Mutating a minibinder against Daphnia proteasome assembly chaperone 4

The target, proteasome assembly chaperone 4 from Daphnia (possibly one domain of it): MSPIGIHQFSGKVLDKNVCFQALKLTDQLLLWIGMESDPSFKDFAVAMSTPYEKSPTTVKMLGDPSSLTSSTLASRLSKRCKKPVFVSFNISETNQELFTKIEERLLEEIMISPELF

The starting design, a 74-residue minibinder: EEVPVAAIIMRGDEDPDELEDKLAFLEELAGVRVRVFPVDVGDRRTHVLIFAAEDATDEEIEEAEEEAEAEVRR

Computed backbone of the complex, before any changes:
């Protein structure tokens, strides 16, 4: 097993200070997204590609089944990065604008430093 | 940075053994072992989540746990 790559970064997204922790595993990516003021790990989903579907298959592993933030982001990132992606999205009171801006900030980081993902 | 063991520090809202069990699937799916343990400072409970590569040694895991606990207690 190869060592774990760690990439931590943060940014102000709208009026929130959002923290990202990326763990680069051998052939998977694990992302924690949350707030430094309230660091929780309550929601968790994985997305992976199968040879039978164009879109990744998602599985919710932890958290409220009605919350789709972790699953949605995992699916989109798994398609872009072409590997399994685990996402733990832990920001309360997320609306669509905030979620979109958080995703944009994450994608910008992946574009700038792709080797860390 | 590359490390054999990574730690995430978070608020301890739930039973750490239950969370560890719920994350146990990561060993099969991603090849990482997960441990969750509480660190209490006064009335505040914090959980440390440890993600260890399969080939991480017991010494490497213990060192990461000690460092994370020390960080929480600062």
């Amino acid at each position: 097993m190869s060592p774990i790559g760690i990439h931590q970064f943060s940014g102000k997204v709208l009026d929130k200070n959002v923290c990202f922790q990326a763990l680069k595993l051998t052939d998977q990516l694990l992302l924690w997204i949350g707030m430094e003021s309230d660091p929780s790990f309550k929601d968790f989903a994985v997305a992976m590609s199968t040879p039978y579907e164009k879109s990744p298959t998602t599985v919710k592993m932890l958290g409220d089944p009605s919350s789709l933030t972790s699953s949605t982001l995992a699916s989109r990132l798994s398609k872009r990065c072409k590997k399994p992606v685990f996402v733990s999205f832990n920001i309360s009171e997320t609306n669509q604008e905030l979620f979109t801006k958080i995703e944009e900030r994450l994608l910008e980081e992946i574009m700038i430093s792709p080797e860390l993902f | 940075e590359e490390v054999p063991v990574a730690a995430i520090i978070m608020r301890g809202d739930e039973d750490p053994d239950e969370l560890e069990d719920k994350l146990a699937f990561l060993e099969e799916l991603a090849g990482v072992r997960v441990r969750v343990f509480p660190v209490d400072v006064g009335d505040r409970r914090t959980h440390v989540l440890i993600f260890a590569a399969e080939d991480a040694t017991d010494e490497e895991i213990e060192e990461a746990e000690e460092e994370a606990e020390a960080e929480v207690r600062r």

The site was a largely hydrophobic patch of target strands bordered by loops. The binder's first strand paired with the target backbone at Ile4 and Ile6, its second strand ran alongside the target loop from Asp38 to Lys42, and its first helix lay across target Phe41, Phe44, Met61, Leu62 and Phe86. All structures and binding effects described here were computed, and none was measured. Each mutant was built from and compared with the reference, the best design up to that point, which initially was the starting design.

E2R/L49I/E54Y gave a predicted loss. In the binder's first strand, Arg2 still lay against target Pro3 but brought a positive charge near target Lys24. Ile49, in the fourth strand, kept the leucine's contact with target Phe41, while the loop residue Tyr54 gave up the glutamate's contact with target Met1. Repulsion and the lost contact were both plausible costs, but could not be separated.

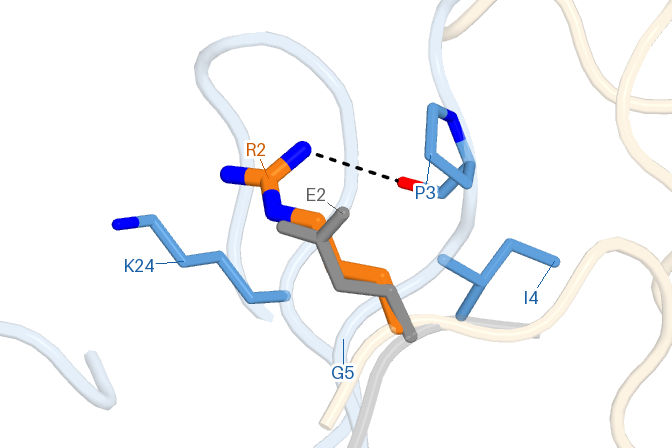
E2R beside target Pro3, Ile4, Gly5 and Lys24, with the old side chain gray, the new one orange and target residues blue, as in all the close-ups. Only one of the repeated predictions is pictured each time, with dashes for its possible hydrogen bonds; the description keeps to bonds found in a majority of the models.

With E1S/L49F/E54P, computed binding went down. Binder Ser1 preserved the backbone hydrogen bond to target Ile6, and Phe49 stayed on target Phe41. Pro54 left target Met1 and only grazed Ser2. Away from the mutations, binder Asp13 lost its salt bridge to target Lys42, so the cost may have been partly indirect.

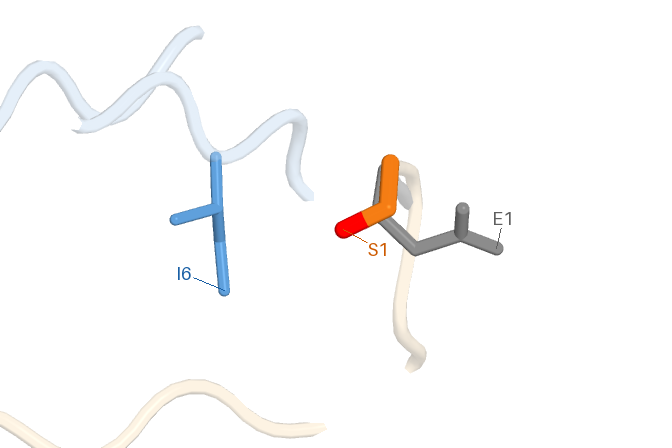
E1S with target Ile6.

R11E, in the second strand, produced a large predicted loss. Binder Arg11 had formed a salt bridge with target Asp38 and a backbone hydrogen bond with Pro39, although it also sat near the positive Lys42. The mutant could not be placed reliably on the target. I inferred that setting a carboxylate against Asp38 cost more than any attraction to Lys42 could repay.

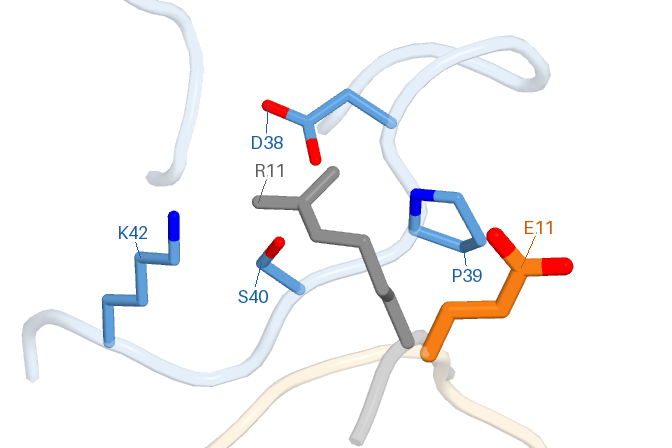
R11E with target Asp38, Pro39, Ser40 and Lys42.

The mutant M10Q/D13I/L26H underperformed in silico, and the binder shifted on the target. Binder Met10, in the second strand, had covered target Pro39, Ser40 and Phe41, whereas Gln10 met Trp32 instead. In the following loop, Ile13 traded the salt bridge with target Lys42 for contact with Phe41. In the helix, His26 kept target Phe86 but exchanged Phe44 for Val46 and Met61. The salt bridge from binder Arg11 also disappeared, and the new contacts apparently did not make up for the loosened hold on the target loop.

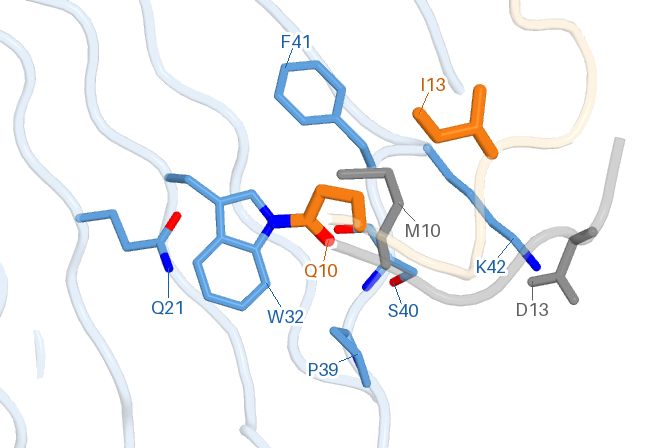
M10Q and D13I among target Gln21, Trp32, Pro39, Ser40, Phe41 and Lys42.

For R11Y/L49W/D55V, the modelled interaction got weaker. Binder Tyr11 kept the backbone bond to target Pro39 and leaned on that proline, but offered Asp38 no salt bridge. Trp49 reached target Leu62 as well as Phe41, and the loop residue Val55 stayed against target Met1. Elsewhere, binder Asp13 lost its salt bridge and binder Leu23 came off target Phe41. Added hydrophobic surface seemed a poor exchange for the charge pairs.

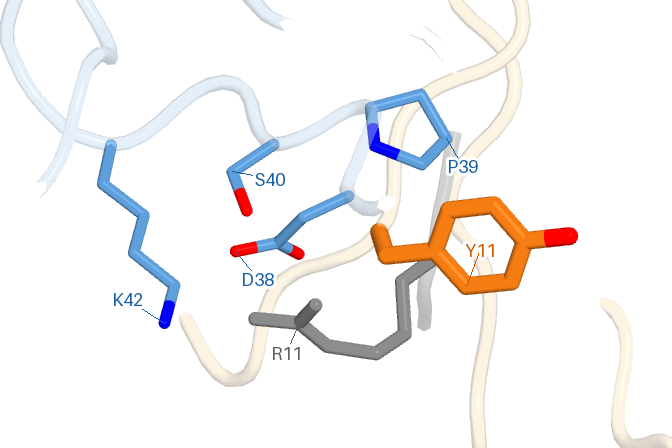
R11Y with target Asp38, Pro39, Ser40 and Lys42.

D55F on its own was expected to make a weaker binder. The aspartate had rested against target Met1, and the phenylalanine moved to Pro3. In the binder's helix, Leu23 lost target Phe41 and Leu26 lost target Phe44, although binder Glu14 picked up target Leu62. A bulky ring at this edge may have disturbed the seating of the helix.

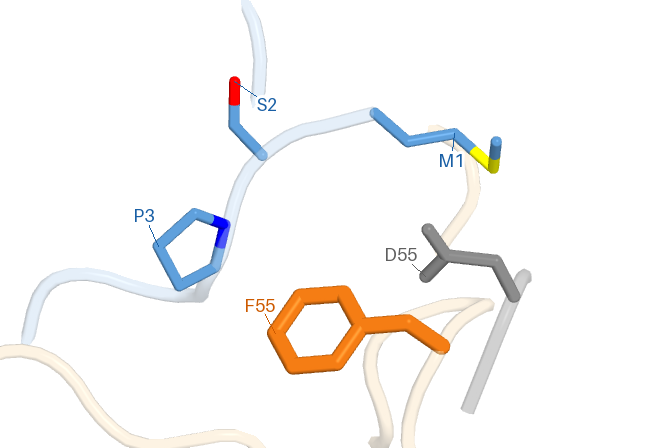
D55F with target Met1, Ser2 and Pro3.

Computed binding fell sharply with V3E/R11P/D13G, and no dependable complex emerged. Binder Val3 had paired with the backbone of target Ile4 and lain against Ile6, an unpromising place for a charge. Proline at binder position 11 removed both the positive charge and the backbone NH, and Gly13 had no side chain to offer target Lys42. Any of these could have been responsible.

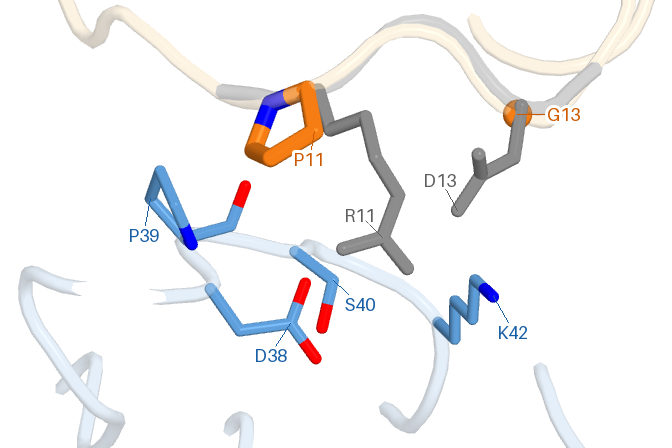
R11P and D13G, laid onto the reference's pose, with target Asp38, Pro39, Ser40 and Lys42.

The single mutation R11F brought a predicted loss. Binder Phe11 retained the backbone bond to target Pro39 and lay over Pro39 and Ser40, but the salt bridges to target Asp38 and Lys42 were both gone, as was the contact between binder Leu26 and target Phe44. As with tyrosine, a ring could occupy the position without supplying the polar partner that Asp38 appeared to favor.

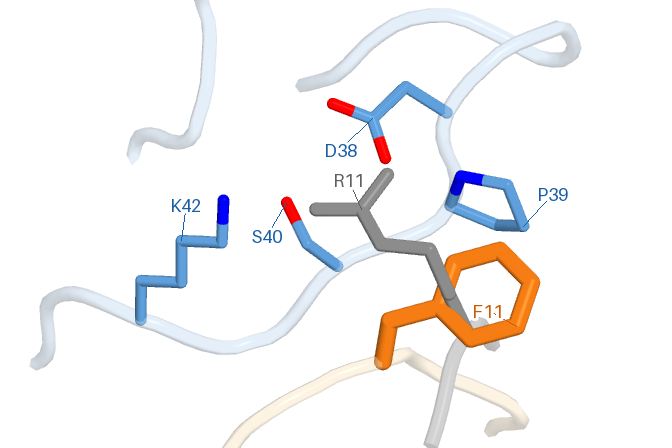
R11F with target Asp38, Pro39, Ser40 and Lys42.

E1L underperformed badly in silico, leaving the binder's placement uncertain. Binder Glu1 had engaged target Ile6 through a backbone hydrogen bond, which leucine could in principle make too, as serine had. The contacts did not explain so large an effect.

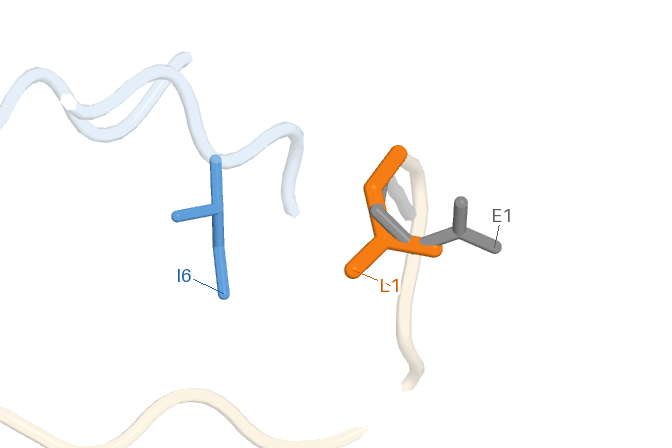
E1L with target Ile6.

L23F/F51M/E54D weakened the modelled interaction. Phe23, in the binder's helix, still met target Phe41 and Phe44, and Met51, in the fourth strand, still met target Leu23 and Leu30. The shorter Asp54 no longer held target Met1. Binder Met10 also lost target Ser40, and binder Arg11 its salt bridge, suggesting that keeping the same hydrophobic partners did not guarantee the same fit nearby.

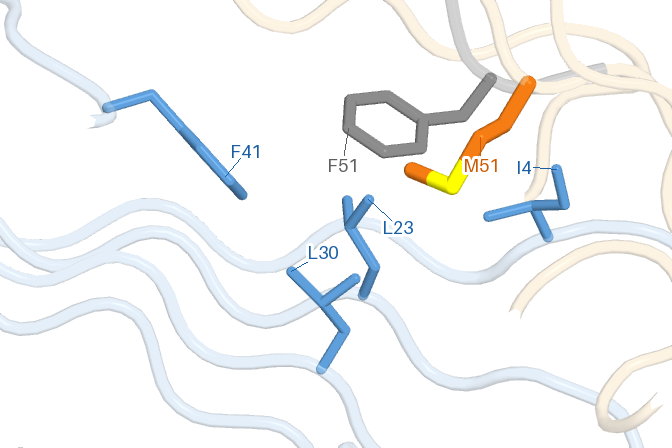
F51M with target Ile4, Leu23, Leu30 and Phe41.

M10F/V32F/F51Y was expected to be a much weaker binder, and its bound position was unresolved. Binder Met10 had fitted against the target loop around Ser40, Val32 in the third strand against target Leu25, and Phe51 against target Leu23 and Leu30. All three side chains grew, and the tyrosine added a hydroxyl among leucines. Crowding was a reasonable guess, though no one mutation could be blamed.

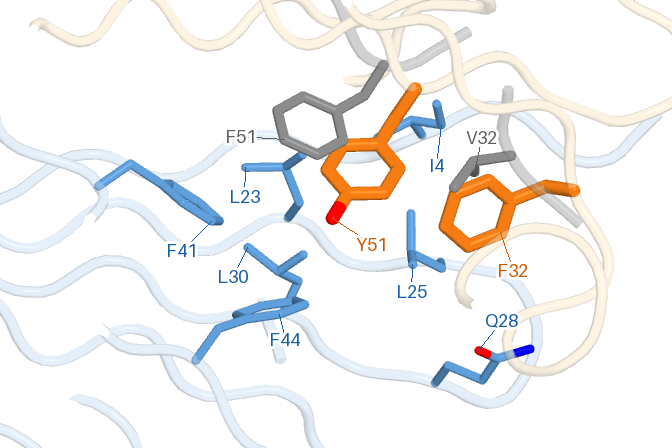
F51Y and V32F with target Ile4, Leu23, Leu25, Gln28, Leu30, Phe41 and Phe44.

A large predicted loss followed E2F/G31V/V32M, again without a trustworthy complex. Binder Glu2 had contacted target Pro3 and Val32 target Leu25, while Gly31, in the loop after the helix, had no persistent partner. Larger side chains might have strained that loop or the strand pairing, but there was no structure to decide from.

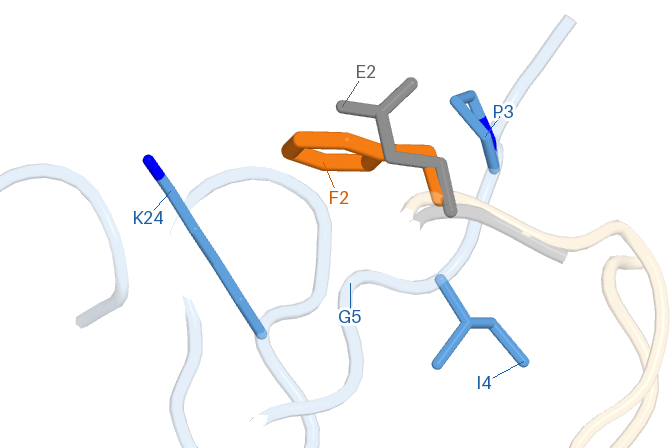
E2F with target Pro3, Ile4, Gly5 and Lys24.

With L23M, computed binding dropped steeply. Binder Met23 touched target Phe41 and Phe44 just as the leucine had. However, binder Phe25 lost target Phe44, and binder Arg11 lost its salt bridge to Asp38 while settling against Pro39. That salt bridge had also vanished in the mutant carrying Phe23, so leucine's particular shape may have helped keep the neighboring contacts aligned.

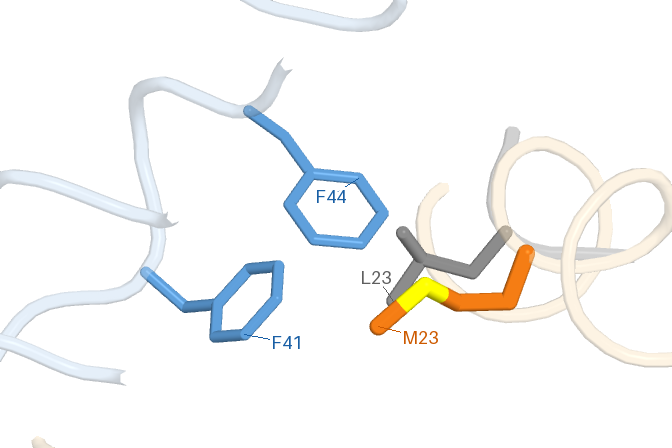
L23M with target Phe41 and Phe44.

The modelled interaction became far weaker with I8V/A53D/D55E, and the binder had no well-defined position. In the reference, binder Ile8 in the second strand only brushed target Gln21, Ala53 in the fourth strand lightly met target Met1, Ser2 and Ile4, and Asp55 lay against Met1. Valine shortened an already marginal reach, and Asp53 would have put a charge near hydrophobic side chains. Both explanations remained conjecture.

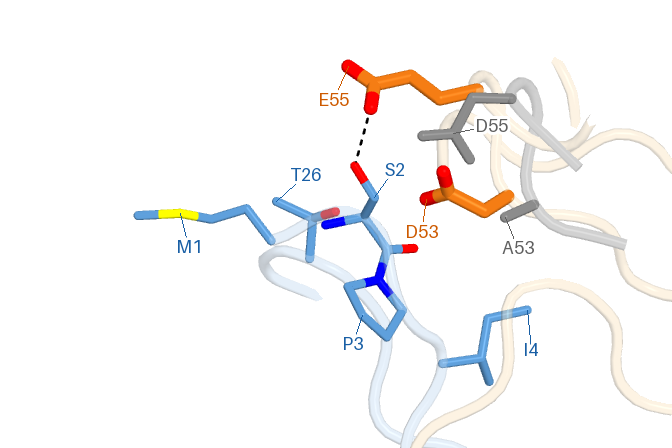
A53D and D55E with target Met1, Ser2, Pro3, Ile4 and Thr26.

A6Q/R11M/L49F underperformed by a wide margin in silico and yielded no convincing complex. Binder Ala6, in the second strand, had nestled among target Ile4, Ile6 and Leu23, where a longer, polar glutamine would probably fit poorly. Met11 could not pair with the charge of target Asp38. Phe49 had reached target Phe41 in an earlier mutant, which made it a less obvious suspect.

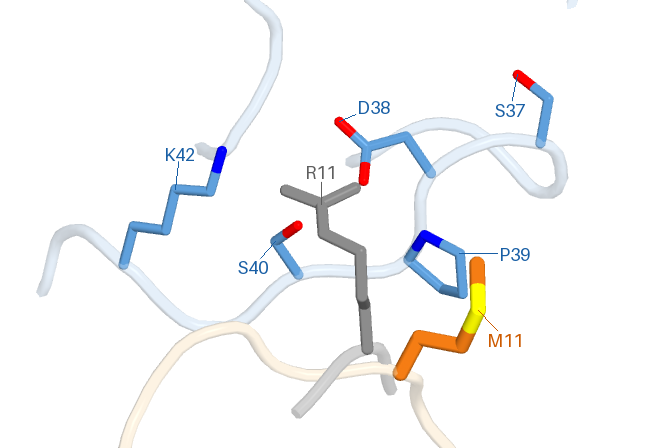
R11M with target Ser37, Asp38, Pro39, Ser40 and Lys42.

I8M produced a large predicted gain. Where the isoleucine had merely skimmed target Gln21, binder Met8 made full contact with Gln21, Leu23 and Trp32. The longer, flexible side chain presumably filled hydrophobic space on the target's strands that the branched isoleucine could not reach. As the only mutation present, it could take the credit, and this mutant became the reference.

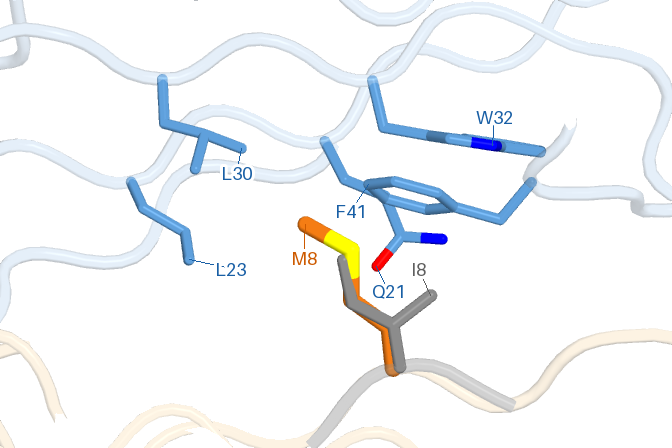
I8M with target Gln21, Leu23, Leu30, Trp32 and Phe41.

Added to that reference, E1S/L26V/G31P raised computed binding. Binder Ser1 kept the backbone bond to target Ile6. The smaller Val26 released target Leu30 but held Phe44 and Phe86, and Pro31 gained a contact with target Thr26 that glycine had lacked. Along the helix, binder Phe25 gained target Val46, and binder Leu29 gained Val46 and Met48. Binder Met8 lost target Gln21, and binder Ala30 lost target Phe86. A smaller helix residue and a stiffer loop may have let the helix settle better, but no mutation was isolated, and E1S had also appeared in a mutant that underperformed. All three were carried forward with I8M as the new reference.

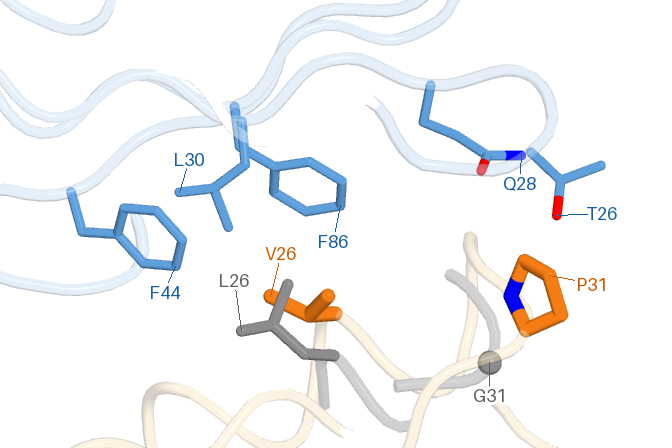
L26V and G31P with target Thr26, Gln28, Leu30, Phe44 and Phe86.

R11N/E20K/F25I left predicted binding essentially unchanged. Binder Asn11 replaced the salt bridge to target Asp38 with a hydrogen bond, kept the backbone bond to Pro39, and put no positive charge near Lys42. In the helix, Ile25 kept target Met61 and exchanged Val46 for Phe86, while position 20 had no lasting target contact as either glutamate or lysine. A neutral hydrogen-bonding partner seemed able to satisfy Asp38, though the other mutations could have masked a cost. The reference stayed as it was.

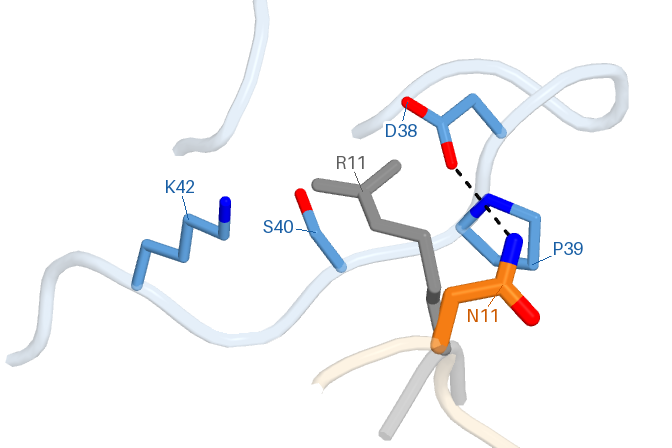
R11N with target Asp38, Pro39, Ser40 and Lys42.

R11N/F25I/D40N also performed about as well as the reference in silico. Here binder Asn11 hydrogen-bonded to both Asp38 and Ser40 of the target, and Ile25 again met target Met61 and Phe86. Binder position 40, in the third strand, stayed clear of the target before and after. This supported the same reading of position 11, although R11N was never separated from F25I. None of these mutations was kept.

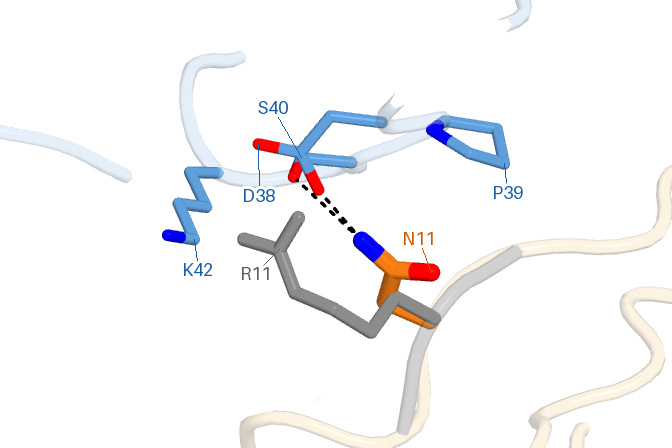
R11N in this mutant, with target Asp38, Pro39, Ser40 and Lys42.

The best design overall carried E1S/I8M/L26V/G31P. It had a confidently modelled interface and was expected to be a much stronger binder than the starting design.

Its sequence: SEVPVAAMIMRGDEDPDELEDKLAFVEELAPVRVRVFPVDVGDRRTHVLIFAAEDATDEEIEEAEEEAEAEVRR

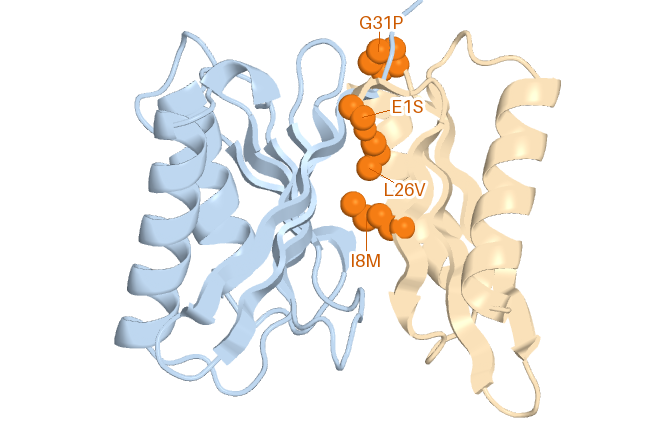
The whole final complex, with the target pale blue, the binder pale orange and the side chains that differ from the start shown as orange spheres.

Taken together, the predictions favored a binder that paired its first strand with target Ile4 and Ile6 and covered the adjoining hydrophobic surface with closely fitted side chains. The clearest preference was for a long, flexible hydrophobic residue, methionine, at binder position 8, reaching target Leu23 and Trp32. Around it, the best design retained the small Ala6, Met10 against the target loop, and Leu49 and Phe51 against target Phe41, Leu23 and Leu30, although those positions were varied only in combinations. In the binder's helix, leucine was favored at 23 against target Phe41 and Phe44. Binder Phe25, Val26 and Leu29 covered the surface from target Phe44 to Phe86, with Val26 and the loop's Pro31 supported only as part of a group.

At the polar edge, the predictions favored a hydrogen-bond donor for target Asp38 at binder position 11, either arginine or apparently asparagine, with binder Asp13 retained opposite target Lys42. They argued against an acidic or aromatic residue at binder position 11, leucine at 1, methionine at 23 and phenylalanine at 55. Extra bulk tended to fare poorly where the fit was already close, and paid off most clearly where a side chain had fallen short of the target's hydrophobic surface.